Recognition of an arginine-rich protein surface by a nanobody

A site that mixes arginines, nonpolar side chains and an exposed strand edge asks several things of a binder. Charged groups need partners to replace their water, nonpolar groups need a close fit, and backbone hydrogen bonds need precise alignment. Here a nanobody faces such a site on an SCP domain-containing protein from Roseateles. All structures, and the effect of every sequence change, are computed rather than measured.

Target sequence: MRSPMKRPHFFFSRARSAWRLLGRWSLVLPMAGLGLALAQAAEAGAAKSCPSEAELRAELARLNAFRALPQSCGAHRLPAAPALRWDARLEASALAFASELSHGDQISHRGLKGSSLRQRFHQSGYVMRRAGENLAAGQESLDEVLATWTLSASHCENLMQAEFIDAGLACVVGPGRYDRYWVLHLGRPVEP

Starting nanobody: EVQLVESGGGVVQPGGSLRLSCAASGFTFRIVEMYWYRQAAGIERELIASIDIDGSAEYVDSVKGRFTISRDNSENTMYLQMNSLRAEDTGLYYCAADKDRYNESVITAYWGQGTLVTVSS

Predicted complex (target, then binder):
Amino acid sequence: MRSPMKRPHFFFSRARSAWRLLGRWSLVLPMAGLGLALAQAAEAGAAKSCPSEAELRAELARLNAFRALPQSCGAHRLPAAPALRWDARLEASALAFASELSHGDQISHRGLKGSSLRQRFHQSGYVMRRAGENLAAGQESLDEVLATWTLSASHCENLMQAEFIDAGLACVVGPGRYDRYWVLHLGRPVEP
Amino acid sequence: EVQLVESGGGVVQPGGSLRLSCAASGFTFRIVEMYWYRQAAGIERELIASIDIDGSAEYVDSVKGRFTISRDNSENTMYLQMNSLRAEDTGLYYCAADKDRYNESVITAYWGQGTLVTVSS
């Protein structure tokens, strides 16, 4: 049943998000200023920065909206899955691995010194019954990352696994050739 | 069907020894890394030792020098020799293994039911 292991090198989609640029050079009104400020902050950081921790945590709601409906992952129809909760241990493990991948200029589920996904979860203190990992590199935004994962059969299947109840997401800008390295860790603890 | 069955737990005085066994079935034991975890009352399980397919072992500091993990691939069994036992070693001891270890993006852990070790005077 399990899809073959693939390292996710993928094409960037620029179909993302004119709406993230809500500041269509439009004027700063106080209420529109909040929307424009957010869009301007995202635009100001687009070339060399990652989303803030708050933005990464907020992305969980979009993952959960995706999981709440049945999905087709390639040819595989999957039922709706329970909501994920943000988990600080998985955030820490995702951040540590994103940093490792960026400094090693690598896209692989195997760490630079051979670490496995279990070992990386263990290092964060997450005692898992099930662990999952989606990787991306080079995408300039959360929208591009999620679009890429939801359109890739194997990444989509990881997103839709019903046993996962916890998640952490990280993005690192570093010396690697792709600039931004993204790690999503998904988990089910041995005792929820 | 994967099964992990721990045995060898019991009551022992401080300074004593116990040997735990984990009998495995339903997978190819010799190609799977194996683990011992411990759970004291009110605390999450903690990893205490691991043994890779080549017999390489790793331990947490609290058990180094007192505990020895080993495996017998012909018997599909992992062991934990526990010496110089202390009150803080009291707890449920679990063995664990990962399904599809070579699938690097998704791992499912299998767990035994646990064997109770009580260190009391």

Numbering is sequential along each chain and follows no antibody scheme. At the start, the binder's third complementarity-determining loop (CDR3) runs along a target strand, pairing the backbones of Ser105, Ile107 and Ala109 with target Glu133, Ala131 and Arg129. Binder Tyr35, Tyr37 and Asp98 gather around target Arg118, which projects from a helix. Each trial makes substitutions in the current lead, initially this nanobody.

1. Glu104→Ser with Ile107→Gly is predicted to bind worse. In the current lead, Glu104 forms a salt bridge with target Arg110, and Ile107 rests against target Leu117 and Met128. The variant cannot be placed reliably. Removing a charge and a nonpolar side chain plausibly costs both interactions, but their shares cannot be separated.

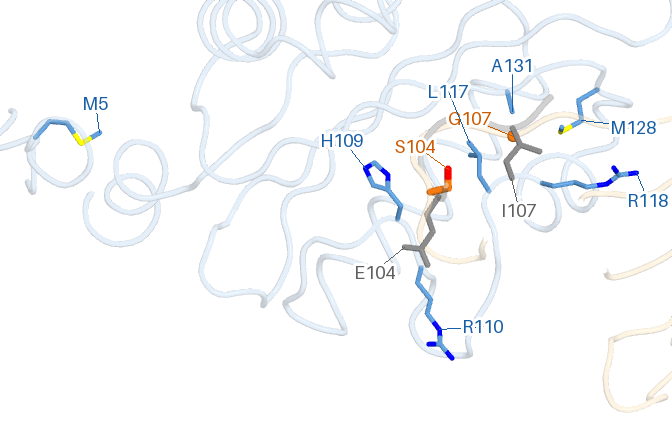
Binder Ile107→Gly and Glu104→Ser, with old side chains gray, new ones orange, and target residues, including Arg110, Leu117 and Met128, blue. These views use one predicted model apiece and draw its polar contacts as dashes; the text goes by what most predictions agree on, which may be fewer bonds.

2. Asn103→Asp with Ser105→Ile is computed to be strongly unfavorable. Binder Asn103 has no stable partner, whereas Ser105 lies against target His109 and pairs with the target strand. A bulky, branched isoleucine may crowd that pairing, although the variant's binding geometry is uncertain.

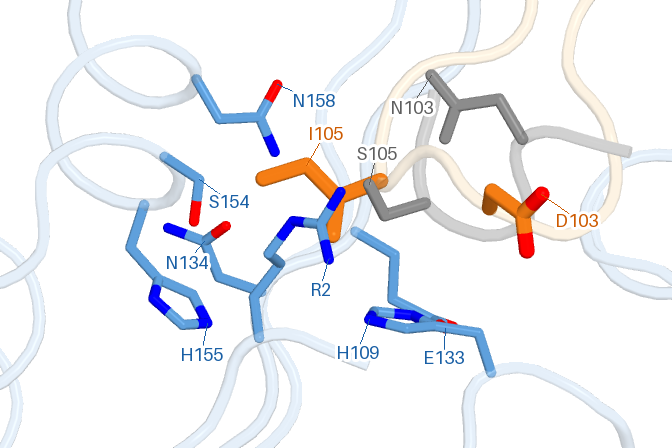
Binder Ser105→Ile and Asn103→Asp with target His109, Glu133 and Asn158.

3. Combining Tyr35→Arg, Glu104→Asp and Ser105→Thr worsens predicted binding. No dependable arrangement emerges, so the explanation rests on the old contacts. Binder Tyr35 touches target Arg118, which another arginine could repel, and the shorter Asp104 may struggle to reach target Arg110.

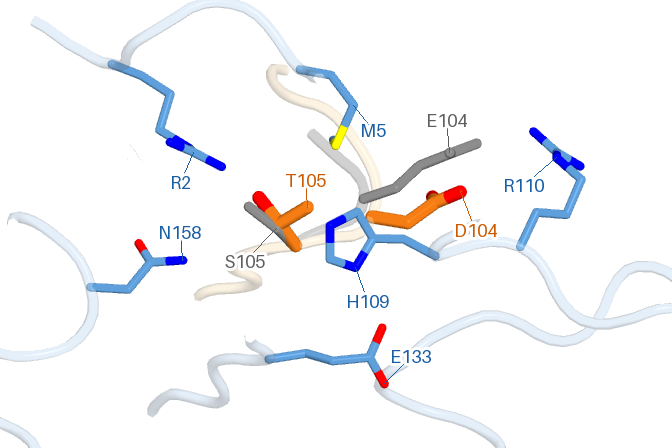
Binder Ser105→Thr and Glu104→Asp, overlaid on the earlier pose, with target His109, Arg110 and Glu133.

4. Ser105→Ala leaves predicted binding essentially unchanged, and the starting design remains the current lead. Alanine preserves both the contact with target His109 and the backbone hydrogen bond to target Glu133. The serine hydroxyl therefore seems dispensable in this setting.

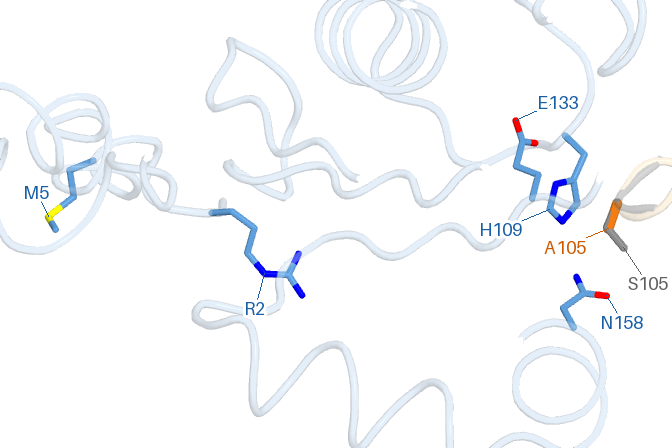
Binder Ser105→Ala with target His109, Glu133 and Asn158.

5. Asp98→Trp with Asn103→Ile is computed to be unfavorable. Binder Asp98 forms a salt bridge with target Arg118, which a neutral indole cannot reproduce. This loss is a likelier cause than the change at the unengaged position 103, but the new contacts cannot be assigned with confidence.

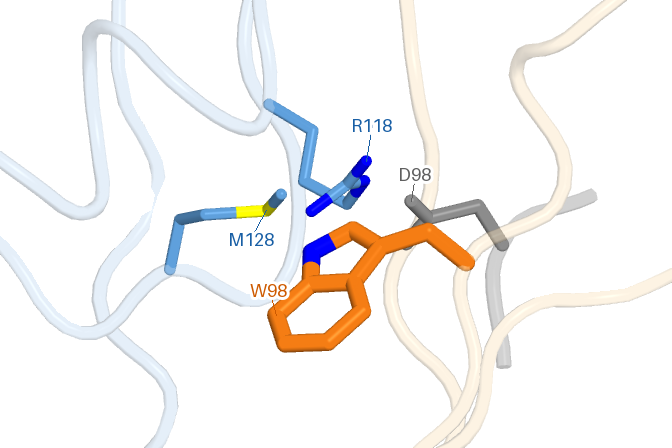
Binder Asp98→Trp with target Arg118 and Met128.

6. With Tyr35→Gln and Glu104→Trp, the nanobody is predicted to bind worse. The pair removes an aromatic ring beside target Arg118 and the acidic partner of target Arg110. Either loss could matter, and where the replacements settle is unresolved.

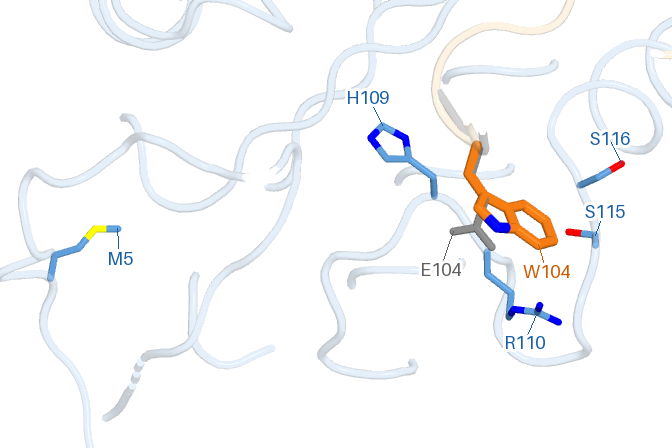
Binder Glu104→Trp with target His109, Arg110 and Ser116.

7. Glu33→His, Tyr102→Gly and Asn103→Asp are together computed to be strongly favorable, and this variant becomes the current lead. Direct contacts explain little. Position 33 loses a glancing contact with target Gln119, position 102 stays unengaged, and Asp103 only grazes target His109. Elsewhere, binder Arg101 gains a hydrogen bond to target Asn158, and binder Val106 settles against target Arg130. Glycine may let the loop bend into a better fit, but no single substitution can be credited.

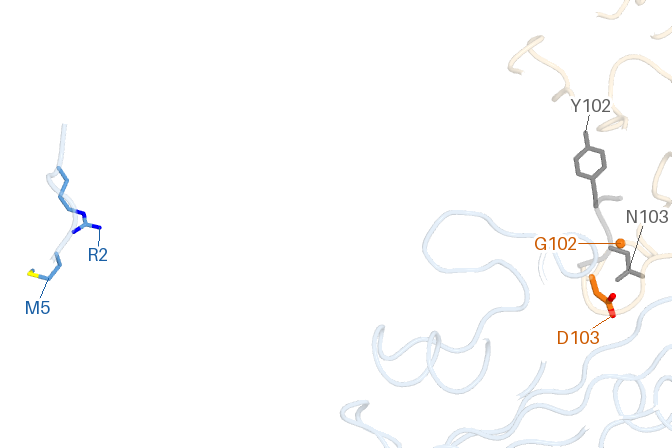
Binder Asn103→Asp and Tyr102→Gly with target Arg2 and Met5.

8. The Tyr35→Ser variant is predicted to bind better and is carried forward. Serine gives up the tyrosine's contact with target Arg118, while binder His33 now lies against that arginine and hydrogen-bonds to it. The arginine loses its salt bridge to binder Asp98 and its hydrogen bond to binder Tyr37, which now meets target Val127. A small residue at 35 apparently makes room for a better arrangement of its neighbors.

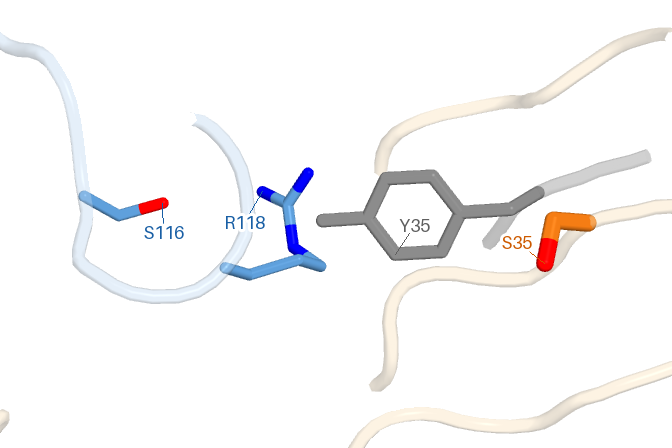
Binder Tyr35→Ser with target Ser116 and Arg118.

9. Asp52→Trp, Arg101→Leu and Glu104→Asn make predicted binding much worse. Leucine cannot reproduce the hydrogen bond from Arg101 to target Asn158, and asparagine lacks the charge that pairs Glu104 with target Arg110. Tryptophan adds bulk where Asp52 only brushes target Arg118. Without a trustworthy model of the complex, all remain possible causes.

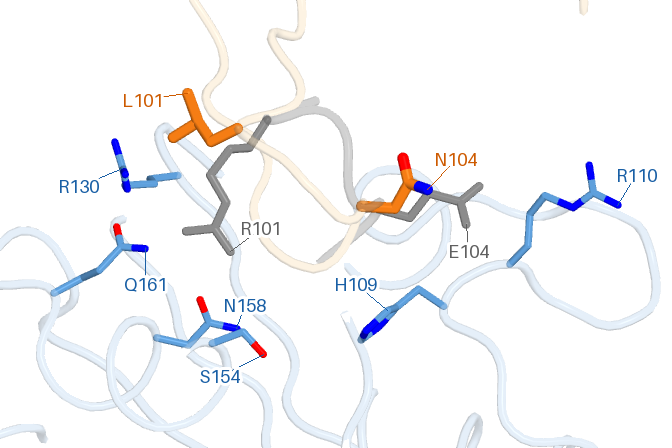
Binder Glu104→Asn and Arg101→Leu with target His109, Arg110 and Asn158.

10. His33→Glu with Val106→Glu is computed to be strongly unfavorable. Glu106 turns valine's contact with target Arg130 into a salt bridge and also reaches target Gln161 and Phe164. Glu33 loses histidine's hold on target Arg118, which regains its bonds to binder Tyr37 and Asp98. The added ion pairs may fail to repay the loss of His33 or the cost of stripping water from carboxylates.

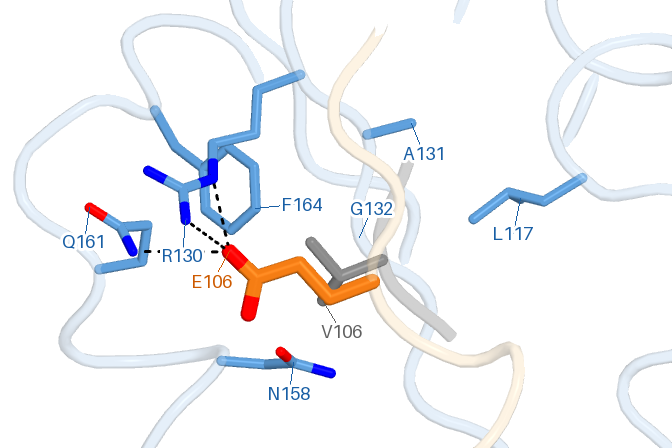
Binder Val106→Glu with target Arg130, Gln161 and Phe164.

11. A nanobody bearing Asp98→Arg and Ile107→Pro is predicted to bind much worse. Its position on the target is indeterminate, but chemistry suggests causes. Arg98 puts a positive charge where aspartate adjoins target Arg118. Proline lacks an amide hydrogen and probably disrupts the backbone pairing that Ile107 makes with target Ala131.

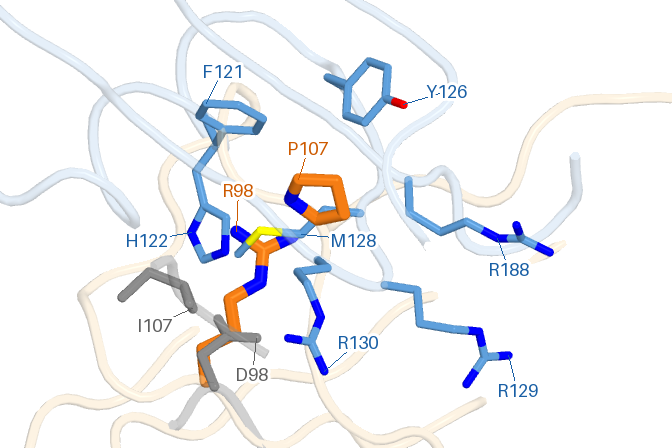
Binder Ile107→Pro and Asp98→Arg, overlaid on the earlier pose, with target His122, Met128 and Arg130.

12. Asp98→Asn, Arg101→Tyr and Ile107→Thr carry a large computed penalty. The hydrogen bonds from binder position 98 to target His122 and from position 101 to target Asn158 disappear. Thr107 keeps isoleucine's contacts but brings a hydroxyl toward the nonpolar target Leu117 and Met128. Both the lost bonds and this mismatch in polarity may contribute.

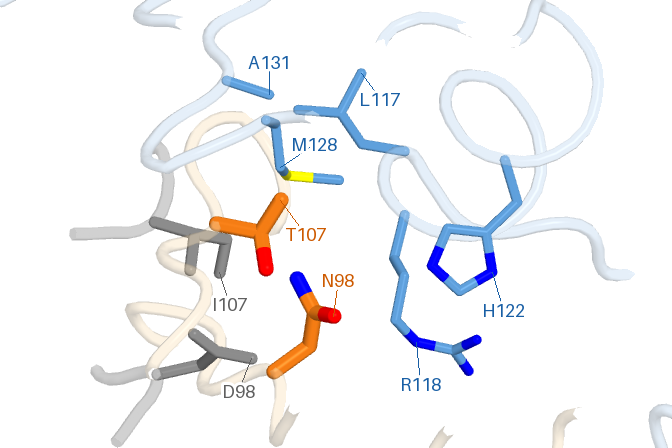
Binder Ile107→Thr and Asp98→Asn with target Leu117, Arg118, His122 and Met128.

13. Ile31→Leu with Ala109→Phe is computed to be favorable, and both enter the current lead. Neither residue at 31 holds a contact. Phe109 keeps alanine's interactions with target Met128 and Arg129 and extends to target Arg118, a suitable partner for an aromatic ring. Binder Asp98 regains its salt bridge to that arginine, and binder Asp100 gains hydrogen bonds to target Ser116 and the Leu117 backbone. Meanwhile, the bonds from binder Asp98 and Arg101 to target His122 and Asn158 lapse. Phenylalanine is a plausible cause of the gain, though it is not tested alone.

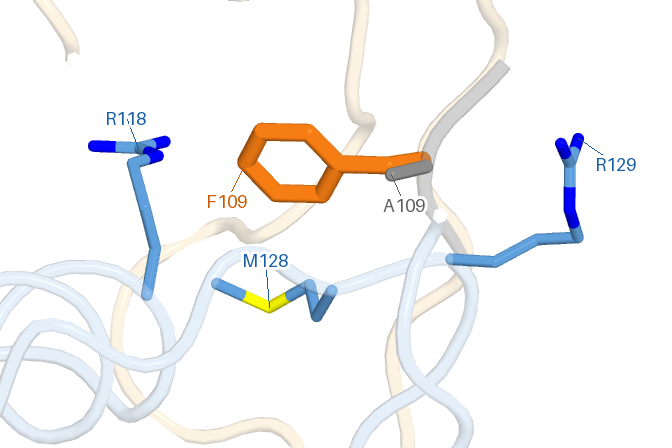
Binder Ala109→Phe with target Arg118, Met128 and Arg129.

14. After His33→Glu, Ser105→Gly and Phe109→Val, the nanobody is predicted to bind much worse. Backbone pairing survives, and Glu33 even forms a salt bridge with target Arg118. However, Val109 falls short of that arginine, Gly105 loses contact with target His109, and binder Asp100 sheds hydrogen bonds. An extra ion pair seems a poor exchange for this close fit.

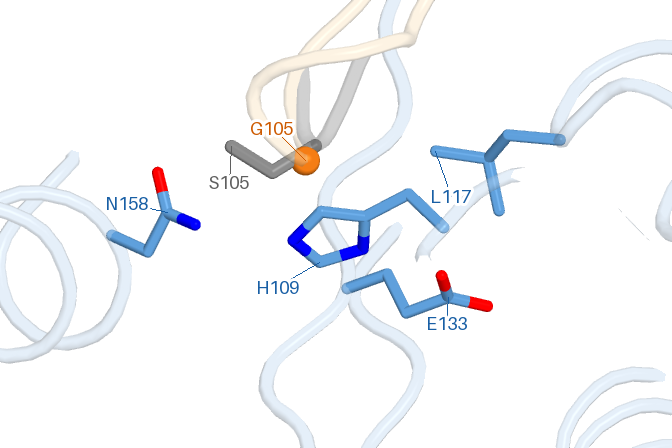
Binder Ser105→Gly with target His109, Glu133 and Asn158.

15. Ser105→Met, Val106→Trp and Thr108→Trp are computed to be unfavorable. Met105 adds contacts with target Ser154 and His155, while Trp106, like the valine it replaces, merely skims the surface. Trp108 leans on target Arg130, losing threonine's hydrogen bond, although the backbone of binder Phe109 gains one there. The contacts do not clearly explain the decline.

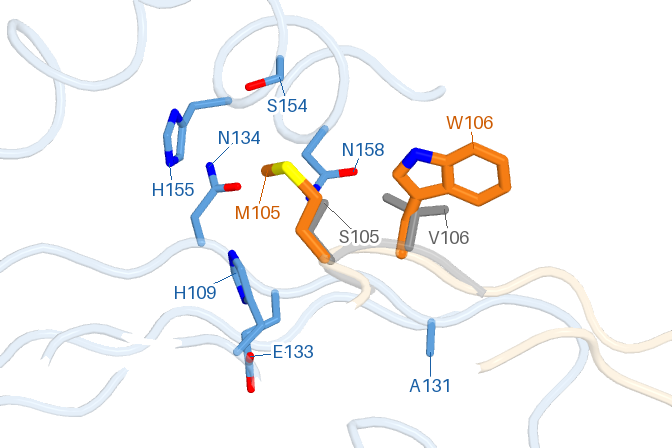
Binder Ser105→Met and Val106→Trp with target His109, Ser154, His155 and Asn158.

The best design comes from trial 13 and carries Ile31→Leu, Glu33→His, Tyr35→Ser, Tyr102→Gly, Asn103→Asp and Ala109→Phe. Its interface is modelled with confidence, and it is predicted to bind much better than the starting nanobody.

Final nanobody: EVQLVESGGGVVQPGGSLRLSCAASGFTFRLVHMSWYRQAAGIERELIASIDIDGSAEYVDSVKGRFTISRDNSENTMYLQMNSLRAEDTGLYYCAADKDRGDESVITFYWGQGTLVTVSS

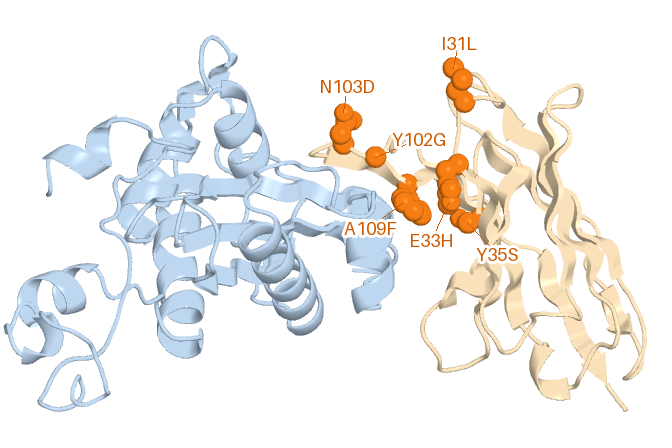
The whole final complex, with the target pale blue, the binder pale orange, and side chains that differ from the start as orange spheres.

For this target, the predictions favor a binder that pairs with the exposed strand through positions 105, 107 and 109. They favor a small serine or alanine at 105, nonpolar isoleucine at 107 against target Leu117 and Met128, and probably an aromatic ring at 109. Target Arg118 is best served by a mixed enclosure of rings and carboxylates, supplied by binder His33, Phe109, Asp98 and Asp100, with a small Ser35 nearby. The framework completes the modelled interface: binder Tyr37, Leu47 and Trp111 cover target Val127, His122 and Val190, while binder Glu44 and Arg45 pair with target Arg89 and Glu191.

The predictions disfavor designs with glycine, proline or threonine at binder position 107, bulk at 105, glutamate in place of His33, or replacements for Asp98 or Glu104, although these warnings all come from combined substitutions. Even on this arginine-rich surface, they appear to favor close fit and intact backbone pairing over additional salt bridges.